# Reading a nanobody interface, one substitution at a time

The target is a dinitrogenase iron-molybdenum cofactor biosynthesis domain-containing protein from Marispirochaeta, possibly a single domain of it.

Target sequence: MKYAIAADGSQMAGHFGHAPSFIVVDIRNGKTVSRQEFPSPPHAPGRIPAFVKELGAGCVVVGGIGGQAKALFSQQGIEQICGITGSIDDVIAALEAGTLEDGGDLCDHSHGH

Starting nanobody: QVQLVESGGGLVQAGGSLRLSCAASGSIADIFALGWYRQAPGKQRELVATIVLPDYLNYADSVKGRFTISRDNAKNTVYLQMNSLKPEDTAVYYCRHDKRTDDGVAEYWGQGTQVTVSS

Predicted complex (target, then binder):
Amino acid sequence: MKYAIAADGSQMAGHFGHAPSFIVVDIRNGKTVSRQEFPSPPHAPGRIPAFVKELGAGCVVVGGIGGQAKALFSQQGIEQICGITGSIDDVIAALEAGTLEDGGDLCDHSHGH
Amino acid sequence: QVQLVESGGGLVQAGGSLRLSCAASGSIADIFALGWYRQAPGKQRELVATIVLPDYLNYADSVKGRFTISRDNAKNTVYLQMNSLKPEDTAVYYCRHDKRTDDGVAEYWGQGTQVTVSS
Repeated sequence: MKYAIAADGSQMAGHFGHAPSFIVVDIRNGKTVSRQEFPSPPHAPGRIPAFVKELGAGCVVVGGIGGQAKALFSQQGIEQICGITGSIDDVIAALEAGTLEDGGDLCDHSHGH
Repeated sequence: QVQLVESGGGLVQAGGSLRLSCAASGSIADIFALGWYRQAPGKQRELVATIVLPDYLNYADSVKGRFTISRDNAKNTVYLQMNSLKPEDTAVYYCRHDKRTDDGVAEYWGQGTQVTVSS
């Protein structure tokens, strides 16, 4: 499955809508088979869900995300894992291991770490 | 401004092929994504194939292995080669270009070209 990870350098972006970049990883049988980084499109309503769709990701991994954005991703058939913080490498390792879990209450809060 | 002109649509038998073209003109600098979308009657417009520049390709699962997106930079033209066409491919096909601007993103769409696949 391809995942689009909202990134700020080597760390998770606090909110997907202001992420400087998206890292796309293709994970097959617990292994990353490709990894590419793309600059985020300029900020505009609905633009990031469309961009993630253009990248072909089936799931987006983000820090903060609001309900309207979740609805837009769901309309595109894109699953969301939200409330995620920490380093991109640790997030990718958790995706490989199948241990990355949704952050629950943290999804509705922006985390500018 | 960007102007997009699609061509190559038509009526074709199931199993047949068509090649769509989308010629771009105007202020075409700073395009960062382009591709083909389609809309069948009563359905939402859906992604068919995209290029995130310079060379990242993505295809909808329903068309993988049958459709090929490509471009000719000298002619500023993007193509969709559609092989092994099925009745469910019947739709209006739209070309889209996304351009970075000072104020954000400009999205440009062509007028659409009808593809009808008869059984």

Numbering runs sequentially along each chain, without an antibody scheme. The target's site spans strands carrying Lys2, Val24, Gln36 and Phe38, a loop with Pro41 and Pro42, and a helical stretch from Arg47 to Leu55. Every structure and outcome here is a prediction, with no binding measurements behind it.

Each step makes substitutions in the nanobody and is compared with the current lead, initially the starting design.

## Around the three binding loops

Step 1 changes arginine 100 to leucine in CDR3, where the arginine rests against target Pro42. Predicted affinity decreases, so the lead stays. The variant has no reliable pose, but a short, branched side chain may lack the reach or flat surface this position needs.

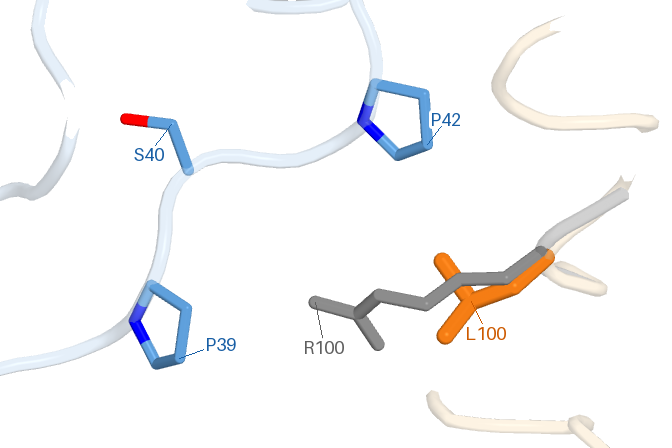
Arginine 100 (old side chain, gray) to leucine (new, orange), overlaid on the earlier pose near target Pro39, Ser40 and Pro42 (blue). Only one of the repeated predictions is pictured each time, with dashes for its possible hydrogen bonds; the text follows the consensus of the predictions, so the two can differ.

Step 2 combines tyrosine 56 to serine with valine 105 to methionine. In CDR2, Tyr56 lies against target Gln36, Phe38 and Leu55 and hydrogen-bonds to Lys2 and the Leu55 backbone. In CDR3, Val105 touches target Pro42 and Arg47. This variant is expected to be a weaker binder and is dropped. Its placement is uncertain, and either the lost ring or the longer methionine could be responsible.

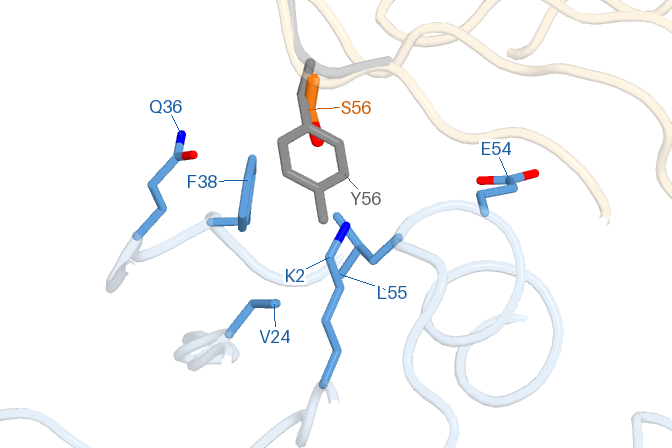
Tyrosine 56 to serine, overlaid on the earlier pose beside target Lys2, Gln36, Phe38 and Leu55.

Step 3 changes alanine 29 to serine, at a CDR1 position with no persistent target contact. Predicted affinity is essentially unchanged, and the alanine stays. Serine finds no partner either, which probably explains the indifference.

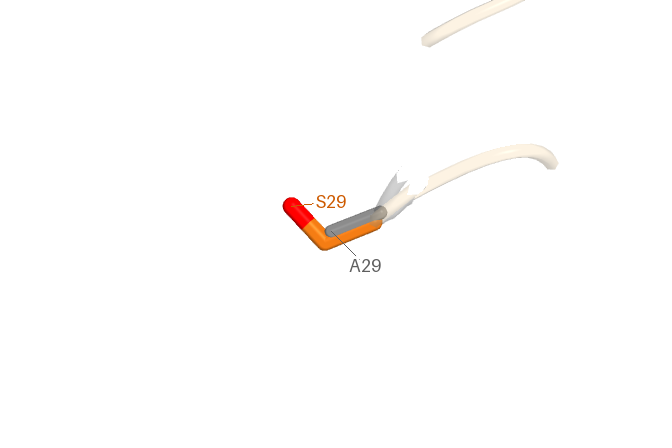
Alanine 29 to serine, with no target residue near enough to draw.

Step 4 joins alanine 29 to serine, tyrosine 56 to serine and valine 105 to methionine, altering the non-contacting position along with the contacts to the target's strands and Pro42. Predicted affinity decreases, and the set is discarded. No dependable pose emerges. As Ser29 is neutral alone, the cost probably comes from the pair seen in step 2.

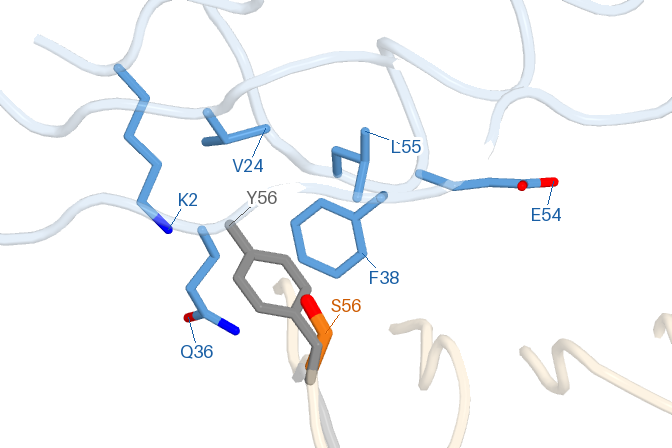
Tyrosine 56 to serine in the triple variant, overlaid on the earlier pose near target Lys2, Phe38 and Leu55.

Step 5 changes only tyrosine 56 to arginine, replacing the ring beside target Phe38 and Lys2. The result is expected to be a much weaker binder and is rejected. The complex is poorly defined, but a positive charge near Lys2 and a hydrophobic patch is a plausible liability.

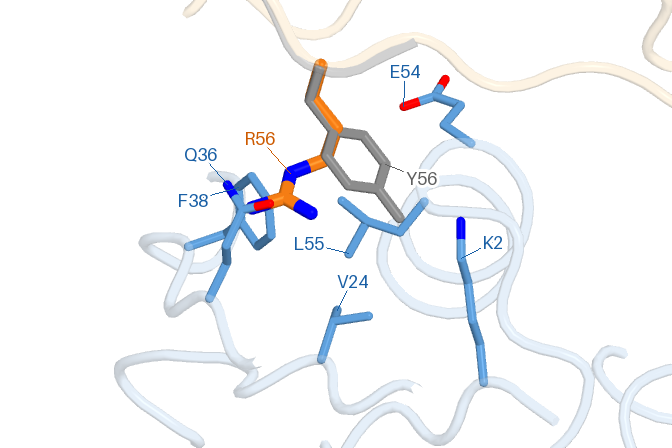
Tyrosine 56 to arginine, overlaid on the earlier pose near target Lys2, Phe38 and Leu55.

Step 6 pairs valine 52 to proline with aspartate 98 to methionine. Val52 in CDR2 nestles against target Phe38, Glu54 and Leu55. Asp98 in CDR3 forms a salt bridge with target Arg47 but also sits near the like-charged Glu54. Predicted affinity decreases sharply, and neither substitution is kept. With no trustworthy pose, a distorted CDR2 backbone and the lost salt bridge both remain possible causes.

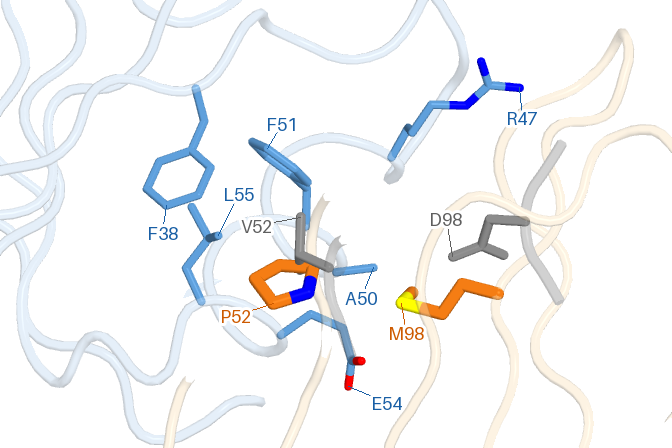
Valine 52 to proline and aspartate 98 to methionine, with target Phe38, Arg47, Glu54 and Leu55.

Step 7 changes glutamate 107 to arginine, at a CDR3 position that pairs with target Arg47. A large decrease in predicted affinity leaves the lead as it is. The variant cannot be placed with confidence, though the charge reversal probably turns attraction into repulsion.

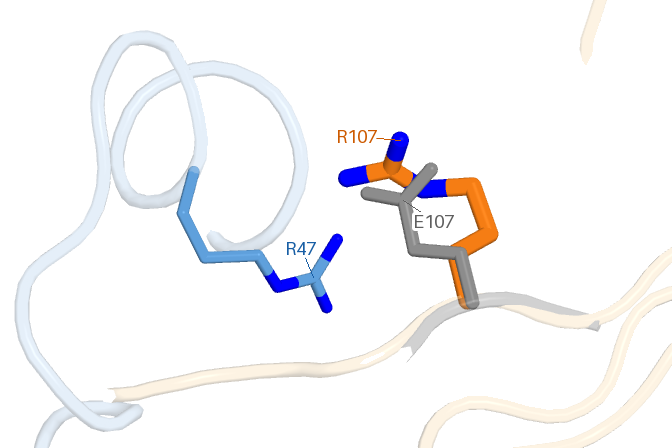
Glutamate 107 to arginine, overlaid on the earlier pose beside target Arg47.

## Facing the target's helix

Step 8 combines tyrosine 56 to serine, at the strand contact, with aspartate 98 to tyrosine, between target Arg47 and Glu54. Predicted affinity holds about level, so the lead stays. In a shifted pose, Ser56 keeps only the hydrogen bond to target Lys2, while Tyr98 lies against target Phe51 and Glu54 and hydrogen-bonds to the latter. Nanobody Tyr37 also reaches that glutamate. Gains on the helix may offset losses on the strands.

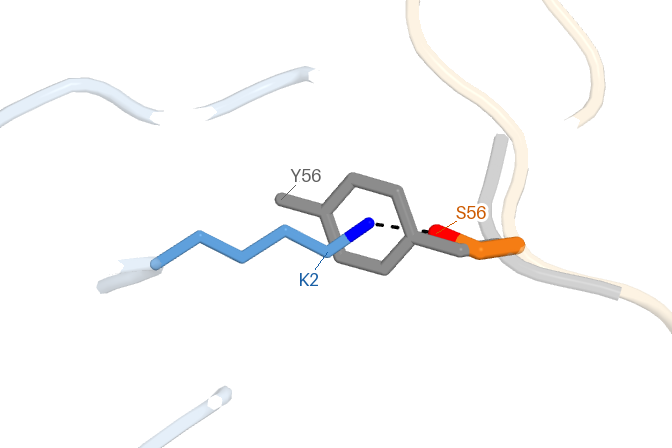
Tyrosine 56 to serine beside target Lys2, with the old nanobody overlaid on the new pose.

Step 9 changes phenylalanine 32 to valine in CDR1, where the ring meets target Pro41 and Phe51. This design is expected to be a far weaker binder and is set aside. Its pose is unresolved, but valine is probably too small to replace the ring's hydrophobic contact.

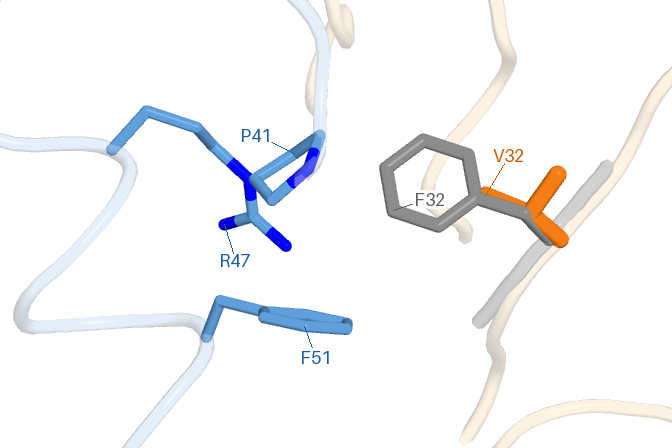
Phenylalanine 32 to valine, overlaid on the earlier pose near target Pro41, Arg47 and Phe51.

Step 10 makes three CDR3 substitutions: aspartate 98 to lysine, arginine 100 to tryptophan and aspartate 102 to glutamate. Asp98 lies between target Arg47 and Glu54, Arg100 touches target Pro42, and Asp102 has no stable partner. Predicted affinity increases, and this variant becomes the current lead.

The pose shifts. Lys98 forms a salt bridge with target Glu54, Trp100 settles against target Pro41, Arg47 and Phe51, and Glu102 only grazes target Ala44 and Arg47. Nanobody Asn58 gains hydrogen bonds to target Lys2 and the Glu54 backbone, while Thr50 loses its bond to that backbone. Better charge pairing and a broad aromatic surface both plausibly help, though their shares cannot be separated.

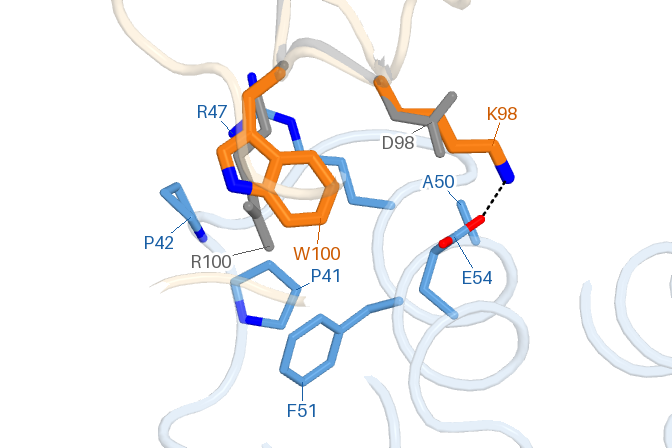
Arginine 100 to tryptophan and aspartate 98 to lysine near target Pro41, Arg47, Phe51 and Glu54, with the old nanobody overlaid on the new pose.

Step 11 changes lysine 98 to tyrosine, replacing the side chain that lies along target Glu54 and pairs with its charge. Predicted affinity decreases steeply, so lysine stays. No convincing pose is found. Tyrosine is tolerated in step 8, but there it replaces an aspartate in a different background; here it probably costs a favorable salt bridge.

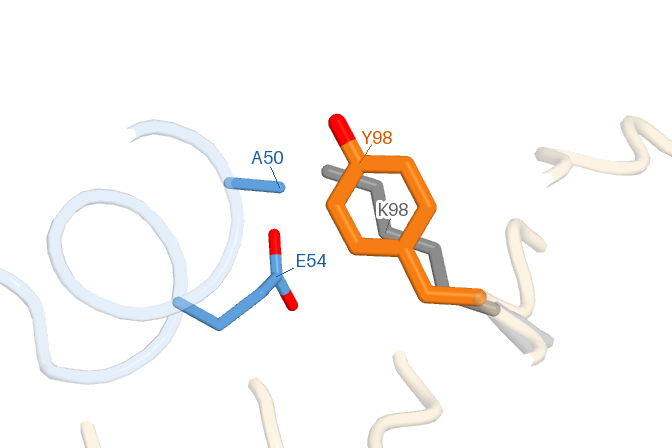
Lysine 98 to tyrosine, near target Ala50 and Glu54.

Step 12 pairs valine 52 to phenylalanine with glycine 104 to leucine. Val52 now touches target Glu54 and Leu55, and the Gly104 backbone hydrogen-bonds to target Arg47. The variant is expected to be a weaker binder and is not adopted. Phe52 additionally reaches target Phe38 and Phe51, and Leu104 meets target Gly46 and Ala50. However, the pose moves, and the hydrogen bonds from positions 56 and 104 disappear. The added bulk may displace polar contacts worth more than the new packing.

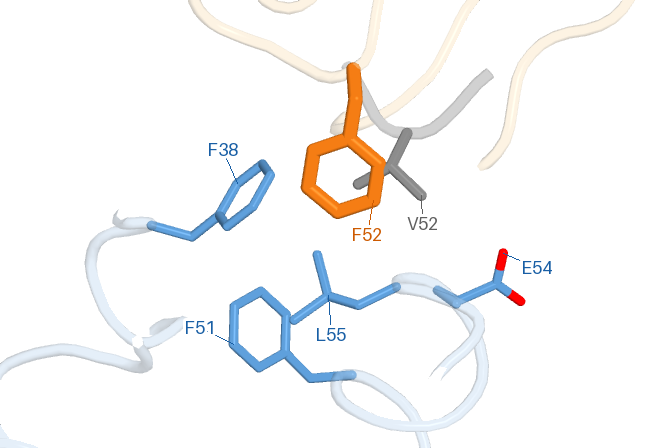
Valine 52 to phenylalanine, among target Phe38, Phe51, Glu54 and Leu55.

## CDR2 and its surroundings

Step 13 combines tyrosine 56 to proline with leucine 57 to isoleucine. Tyr56 still covers target Gln36, Phe38 and Leu55 and bonds to Lys2, whereas Leu57 makes no lasting contact. Predicted affinity increases greatly, and both substitutions enter the current lead.

In the shifted pose, the Pro56 backbone hydrogen-bonds to target Gln36. Ile57 bonds through its backbone to target Lys2 and fits against Val24, Phe38 and Leu55, while nanobody residues 104 and 105 lose their helix contacts. Isoleucine appears to inherit the tyrosine's hydrophobic role, perhaps because proline reshapes the loop. Neither substitution is tested alone.

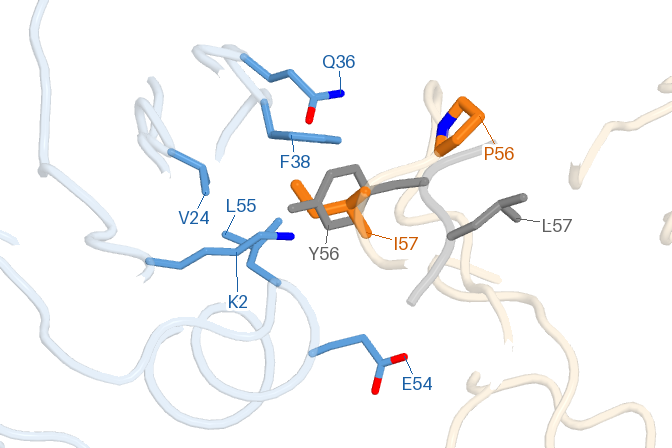
Tyrosine 56 to proline and leucine 57 to isoleucine, with target Lys2, Val24, Gln36, Phe38 and Leu55.

Step 14 changes aspartate 55 to serine, at a position now touching target Phe38. The variant is expected to be a stronger binder and takes over as the current lead. Ser55 keeps that contact, and nanobody Lys98 gains packing against target Glu54. A small neutral group probably costs less to bury beside an aromatic ring than a carboxylate does.

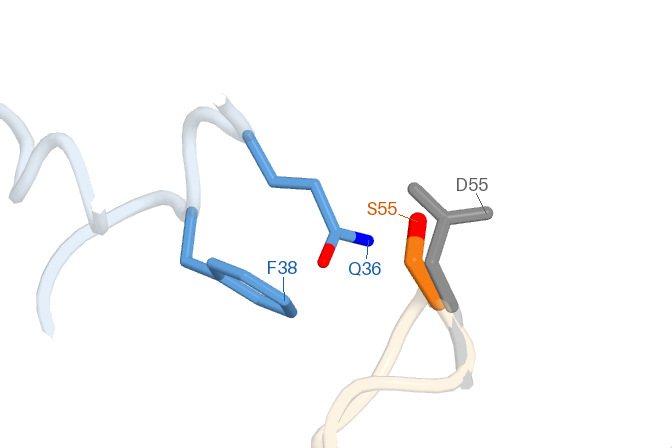
Aspartate 55 to serine, beside target Gln36 and Phe38.

Step 15 brings together valine 52 to leucine, proline 54 to tryptophan and isoleucine 57 to leucine. Val52 contacts target Phe38, Phe51, Glu54 and Leu55, Pro54 meets target Pro39, and Ile57 covers the patch around target Val24. There is a large decrease in predicted affinity, and the lead stands. No reliable pose identifies the cause, although extra bulk and altered branching could crowd a closely fitted loop.

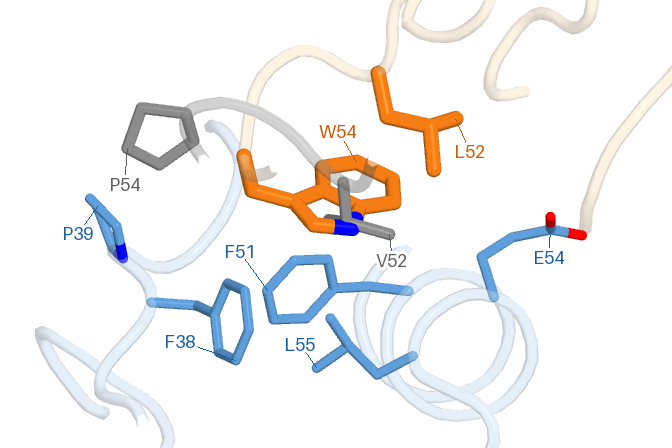
Proline 54 to tryptophan and valine 52 to leucine, with target Phe38, Pro39, Phe51 and Leu55.

Step 16 combines proline 56 to serine, lysine 98 to tyrosine and tryptophan 100 to arginine. The old residues engage, respectively, target Gln36, target Glu54 and the target's Pro41, Arg47, Ala50 and Phe51. This design is expected to be a much weaker binder and is dropped. It docks differently, with Ser56 hydrogen-bonded to target Glu37, Tyr98 against target Pro39 and Arg100 paired with target Asp8. Removing several anchors at once probably undoes the earlier binding mode.

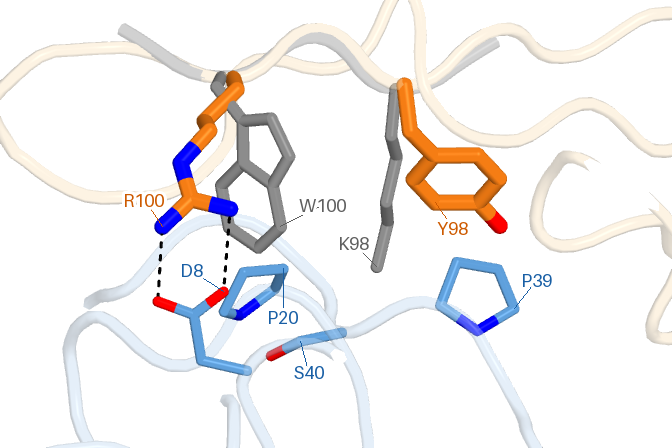
Tryptophan 100 to arginine and lysine 98 to tyrosine near target Asp8, Pro20, Pro39 and Ser40, with the old nanobody overlaid on the new pose.

## What this target wants from a binder

The best design overall comes from step 14 and carries Ser55, Pro56, Ile57, Lys98, Trp100 and Glu102. Its interface is modelled with confidence, and it is expected to be a much stronger binder than the starting nanobody.

Final sequence: QVQLVESGGGLVQAGGSLRLSCAASGSIADIFALGWYRQAPGKQRELVATIVLPSPINYADSVKGRFTISRDNAKNTVYLQMNSLKPEDTAVYYCRHKKWTEDGVAEYWGQGTQVTVSS

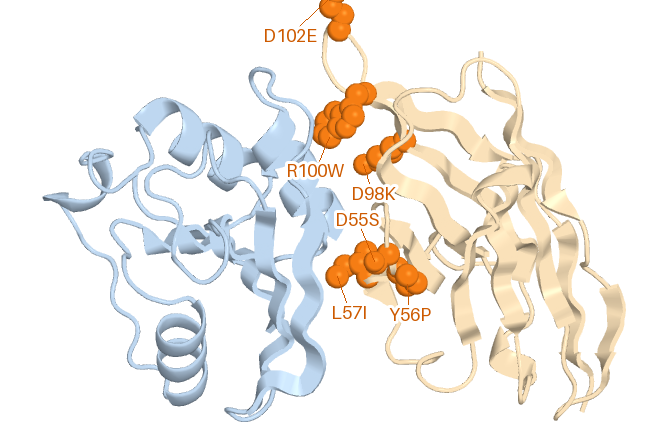
The final complex, with the target pale blue, the nanobody pale orange and side chains that differ from the start as orange spheres.

On the target's strands and neighboring Leu55, the predictions favor a compact CDR2. Nanobody Val52 and Ile57 supply branched hydrophobic side chains around target Phe38, and position 55 prefers neutral serine to aspartate. The backbones of Pro56 and Ile57, together with Asn58, provide hydrogen bonds to target Gln36 and Lys2.

On the helix, they favor positive charge facing target Glu54, supplied by nanobody Arg96 and Lys98, and a broad ring such as Trp100 against target Pro41, Arg47 and Phe51. Nanobody Phe32 is worth keeping, although the evidence comes from the starting pose.

The predictions disfavor arginine at nanobody positions 56 and 107, leucine at 100 and valine at 32, all tested in the starting design, and tyrosine in place of Lys98. Every variant that replaces Val52 also has lower predicted affinity, though each carries other substitutions that may share the cost.